A minibinder for a DUF3990 domain-containing protein

The starting design is a 94-residue minibinder that lays four strands against helices and loops of its target, a DUF3990 domain-containing protein from the FCB group. All structures and outcomes here are computed predictions, untested by experiment.

Target: MMLYHGTNVDFQQIDIRKSNPYKDFGQGFYLTDIFAQAENMAAKKARIFGGNPIVQKYQFDEAYLSAPFLHVLLFEKPDKEWAEFIYRNRTRSIPAFSHHYDIVIGPIADDGVAYLLSRYEEGLCTLEELAKELEYKQLNRQFFFGTLRSINLLDRI

Starting design: QTKKENVGVDEDKVLEKLKELYKEGEKKVEKKTGKKYKMLEADDLIIKEVNGILFIEYKLKLEKSNGKFNIGYALLKIDKDGKITARFVIEPDN

Folding the sequences together gives this model.
Amino acid sequence: MMLYHGTNVDFQQIDIRKSNPYKDFGQGFYLTDIFAQAENMAAKKARIFGGNPIVQKYQFDEAYLSAPFLHVLLFEKPDKEWAEFIYRNRTRSIPAFSHHYDIVIGPIADDGVAYLLSRYEEGLCTLEELAKELEYKQLNRQFFFGTLRSINLLDRI
Amino acid sequence: QTKKENVGVDEDKVLEKLKELYKEGEKKVEKKTGKKYKMLEADDLIIKEVNGILFIEYKLKLEKSNGKFNIGYALLKIDKDGKITARFVIEPDN
Repeated sequence: MMLYHGTNVDFQQIDIRKSNPYKDFGQGFYLTDIFAQAENMAAKKARIFGGNPIVQKYQFDEAYLSAPFLHVLLFEKPDKEWAEFIYRNRTRSIPAFSHHYDIVIGPIADDGVAYLLSRYEEGLCTLEELAKELEYKQLNRQFFFGTLRSINLLDRI
Repeated sequence: QTKKENVGVDEDKVLEKLKELYKEGEKKVEKKTGKKYKMLEADDLIIKEVNGILFIEYKLKLEKSNGKFNIGYALLKIDKDGKITARFVIEPDN
């Protein structure tokens, strides 16, 4: 399958050690299967940080999602388990929360999801109430690659 | 680790194939890293079949030109047609 990364810098080597550890699925490399979404991200990064928008293309053999030597976490929809996982990763603990998954696939948290998560963090709603609000969300997927093993499965085209 | 019981797999043939695949991949690793790694050992075999695809992992002991060692992994996939794909991952220096 083809995966895309929108950026403002044409790096040749993926270095996850320098990425933000408080993102939806933690510290790692984030891809989309939607080219237009990667284009939008590239344009946003170029506007904020300078340089030129670029979409990097990666071939990924999805047979590896079944490989027993990989820890793969799949969220089909923005449910309770997904919301709790994102909340944990986005919490600015010291040290940052770290999980053992090589690959995580699931919905992207938008601004509406971020608002609901802040209400849950503040004790203004239960996890069950948060999950009910999420049932109405239609969110694009993101593909997280969090380890050297998983990144090695990406071939830049 | 004792390599007694991997279902339906001849471990000696897999190890010989791994050595061949490493020779082919070694030049690619050297181009990417700027370092030459010699495979000394391959241990901790994990073999499992999923949906007619055979997945194989070896833990590698790799010697650098300075005589120090890195840990690596060989990640093998054998598809339904018997086509073998190998990927080699080298852990960074401590």

The binder's Phe55 rests on target residues Ala63, Tyr64 and Ser66 through Phe69, while its Leu75 lies against Phe69 and Arg149. Binder residues Glu57, Lys77 and Arg87 form salt bridges with the target's Arg149, Asp61 and Asp155, respectively. Each mutant is made from and compared with the current lead, initially this design.

Phe55Tyr adds a hydroxyl to the binder ring that covers the target's Tyr64, Pro68, Phe69 and their neighbors. Would this mutant be predicted to bind less well than the current lead? Yes, less well. It cannot be placed reliably on the target, perhaps because this largely nonpolar patch accommodates a hydroxyl poorly.

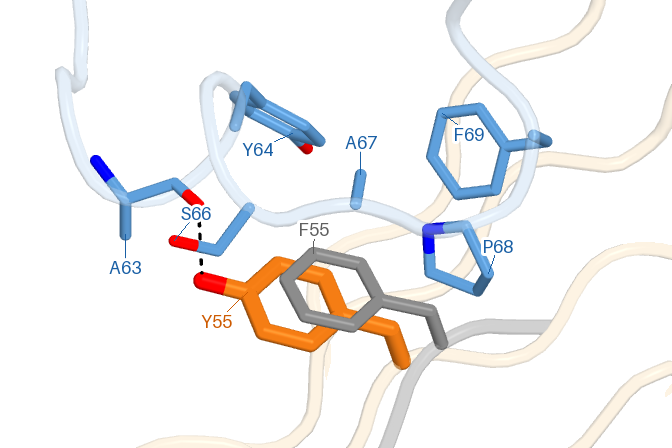
Phe55Tyr, with the old side chain gray, the new one orange, and target residues including Tyr64, Pro68 and Phe69 blue. Dashes in these pictures mark polar contacts in a single prediction; only those that persist from model to model count as bonds in the text.

The binder's Val50 grazes target Ser66 and Pro68, and its Val89 sits against Leu148, Arg149 and Asn152. Would modelled binding be better or worse after Val50Tyr+Val89Gln? Worse, apparently. No dependable arrangement emerges. Either added bulk at position 50 or a polar amide beside the target's Leu148 could be responsible.

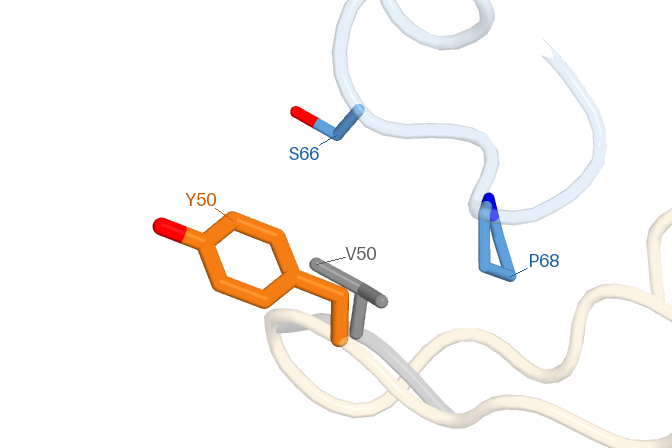
Val50Tyr, overlaid on the earlier design's pose, near target Ser66 and Pro68.

The binder's Phe88 makes a backbone hydrogen bond to target Asn152, and its loop residue Pro92 brushes Leu148. What is the expected affinity change for Phe88Thr+Pro92Leu? A decrease. The binder's placement is uncertain. Threonine could make the same backbone bond, so losing the aromatic ring or the rigid proline may instead unsettle the local fold.

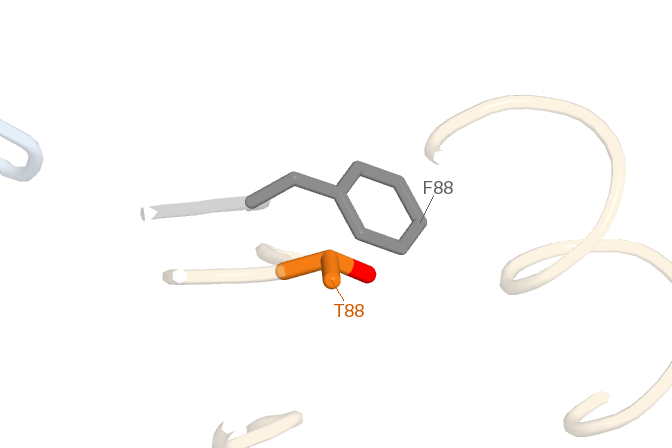
Phe88Thr, with no target residue close enough to draw.

Lys77Asn shortens a binder side chain that pairs with target Asp61 and leans on Ala63 and Tyr64. Does predicted binding get worse or better? Worse, most likely. New contacts cannot be assigned, but asparagine has no charge for a salt bridge and probably lacks the reach to match lysine's packing.

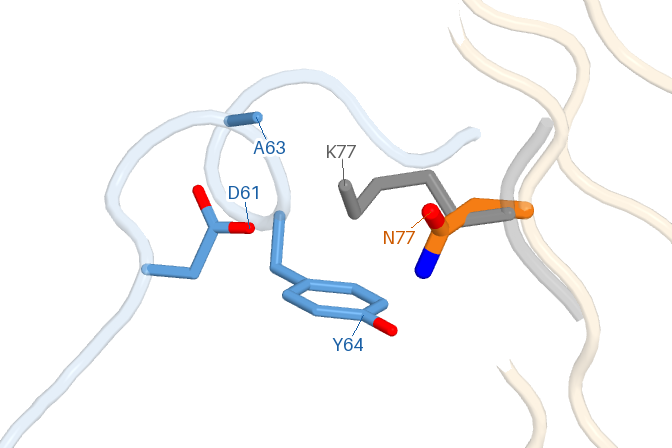
Lys77Asn, overlaid on the earlier pose, with target Asp61, Ala63 and Tyr64.

Ile90, on the binder's fourth strand, only skims target Leu148. Is the computed effect of Ile90Lys on affinity enhancing, neutral or detrimental? Detrimental. The mutant has no clear docking position. So slight a contact explains little, though isoleucine may support the strand better than lysine does.

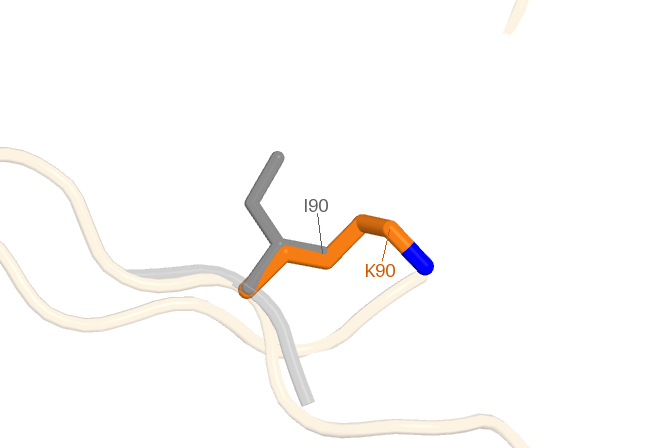
Ile90Lys, with no target residue near enough to show.

Suppose Phe55Lys+Tyr73Gln replaces both the binder ring on the target's Pro68 patch and the one against its Arg149. Would that be a predicted upgrade for binding? No, a downgrade. The complex is poorly defined. Lost aromatic packing is a plausible cause, but the share of each replacement is unknown.

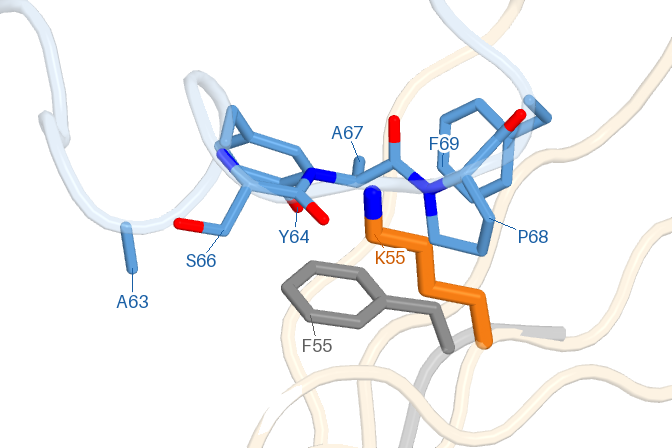
Phe55Lys, overlaid on the earlier pose, with target residues including Tyr64, Pro68 and Phe69.

Phe55Arg puts a long, positive side chain where the binder's ring meets target Tyr64, Pro68 and Phe69. Would it be expected to bind less well than the current lead? Yes, less well. Its position is unresolved. Arginine has a flat end, but burying its charge here is probably costly.

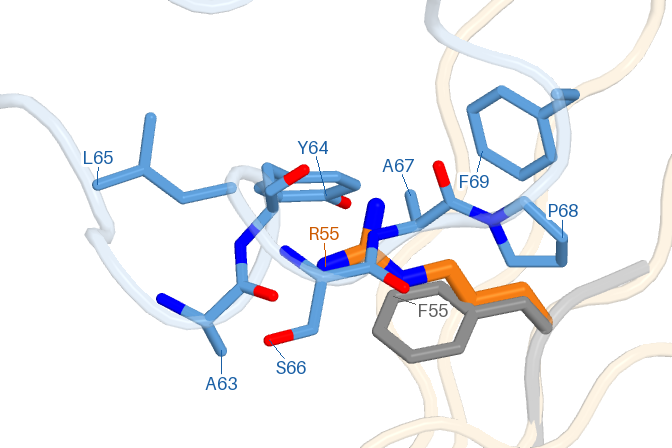
Phe55Arg, overlaid on the earlier pose, with target Ala63 through Phe69.

Ile47, on the binder's first strand, makes no lasting contact with the target. Would predicted binding be better or worse after Ile47Leu? Far better, and this mutant becomes the current lead. Leu47 has no steady target contact either, while the binder's Phe55 stops packing against Ser66 and its Arg87 against Asn152. The contacts do not explain the gain. Leucine's different branching may fit the binder's own fold better.

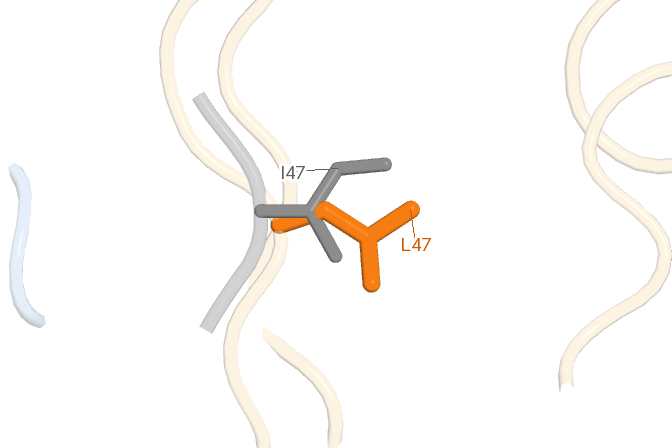
Ile47Leu, with no target residue within drawing distance.

In the current lead, Phe55 covers target Tyr64, Ala67, Pro68 and Phe69. What is the expected affinity change for Phe55Asp? A large decrease. No reliable binding position remains. Aspartate probably fills too little of the space and sheds water at a high cost.

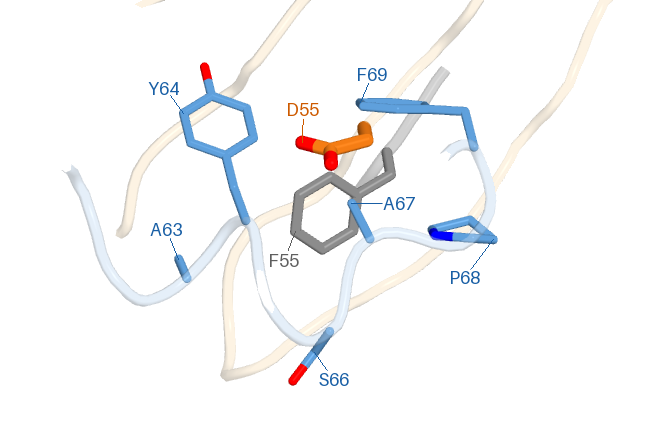
Phe55Asp, overlaid on the earlier pose, with target residues including Tyr64, Ala67, Pro68 and Phe69.

The binder's Val50 grazes target Ser66. Its Arg87 hydrogen-bonds to the Asn152 backbone, lies against Leu153 and pairs with Asp155. Does modelled binding get worse or better with Val50Leu+Arg87Glu? Much worse, most likely. The new contacts are uncertain. Glutamate could repel the target's Asp155, though the leucine may also contribute.

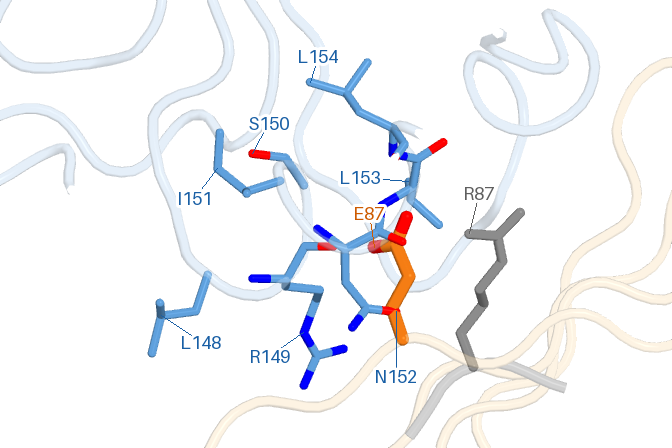
Arg87Glu, overlaid on the earlier pose, with target Leu148 through Leu154.

Leu75, on the binder's third strand, rests against target Phe69 and Arg149. Is the predicted effect of Leu75Met on affinity enhancing, neutral or detrimental? Detrimental. Methionine keeps both contacts and also reaches target Asn152, so touching more residues need not help. Its flexible chain may cost more to hold in place than compact leucine.

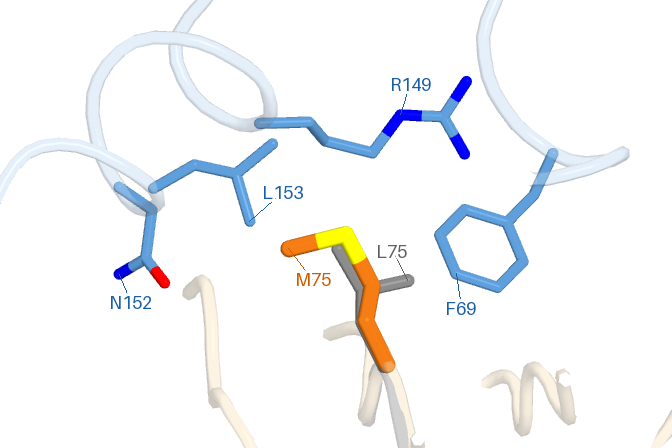
Leu75Met with target Phe69, Arg149, Asn152 and Leu153.

Suppose Arg87Asn alone replaces the binder arginine that engages target Asn152, Leu153 and Asp155. Would that be an upgrade for computed binding? No, a large downgrade. The binder can no longer be placed with confidence. Since the replacement is neutral, losing arginine's reach and charge seems harmful even without any repulsion.

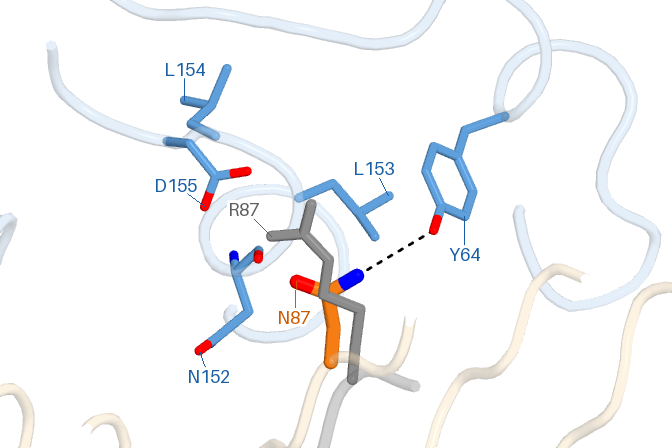
Arg87Asn with target Tyr64 and Asn152 through Asp155.

The binder's loop residue Asn51 brushes target Ser66, and its Leu54 has no steady target contact. Would Asn51Asp+Leu54Ile be predicted to bind less well than the current lead? No, better, and both replacements are carried forward with Leu47. Neither new residue touches the target consistently. Aspartate may suit the loop, or isoleucine may steady the strand bearing Phe55, but their effects cannot be separated.

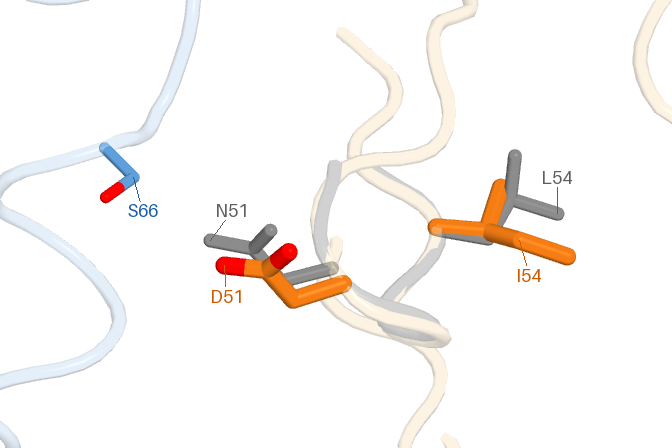
Asn51Asp+Leu54Ile with target Ser66.

The binder's Phe55 still covers target Tyr64 and Ala67 through Phe69, and its Arg87 still engages Asn152, Leu153 and Asp155. Would expected binding be better or worse after Phe55Ser+Arg87Val? Far worse, apparently. No trustworthy complex emerges. Serine gives up the ring and valine the salt bridge, and the earlier single replacements suggest that both losses matter.

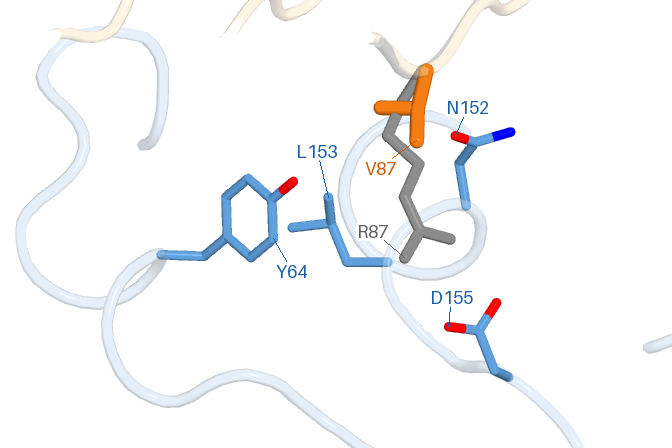
Arg87Val, overlaid on the earlier pose, with target Tyr64, Asn152, Leu153 and Asp155.

Asp44 sits on the binder's first strand without a regular partner on the target. What is the expected affinity change for Asp44Ile? An increase, making this mutant the current lead. Ile44 also lacks steady target contact, so the benefit is presumably indirect. Isoleucine favors strands more than aspartate does and may firm up the sheet.

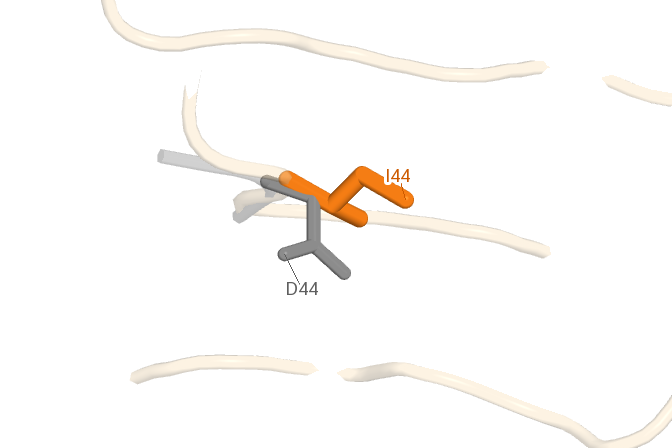
Asp44Ile, with no target residue close enough to appear.

The best design overall is Asp44Ile+Ile47Leu+Asn51Asp+Leu54Ile. Its interface is confidently modelled, and it is predicted to bind far better than the start.

Final design: QTKKENVGVDEDKVLEKLKELYKEGEKKVEKKTGKKYKMLEADILILKEVDGIIFIEYKLKLEKSNGKFNIGYALLKIDKDGKITARFVIEPDN

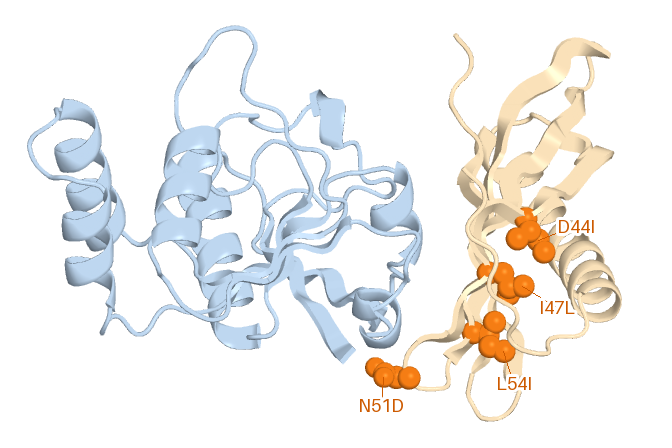
The final complex, with the target pale blue, the binder pale orange and side chains that differ from the start as orange spheres.

What does this target want from a binder? The predictions favor phenylalanine at binder position 55, against the target's Ser66 to Phe69 stretch, and leucine at 75, against Phe69 and Arg149. They also favor long, positive side chains at 77 and 87: lysine for the target's Asp61, and arginine for its Asp155 and Asn152 backbone.

Other binder residues complete the modelled interface, though none is tested alone. Ile46 and Lys48 rest on target Pro68, Glu57 pairs with Arg149, the Phe88 backbone bonds to Asn152, and Val89 meets Leu148 and Asn152.

The predictions disfavor polar or charged replacements at binder position 55, even tyrosine, as well as short, neutral residues at 77 or 87, methionine at 75 and lysine at 90. They favor keeping the contact residues and refining the fold around them, with Ile44, Leu47 and the Asp51 and Ile54 pair, none of which steadily touches the target.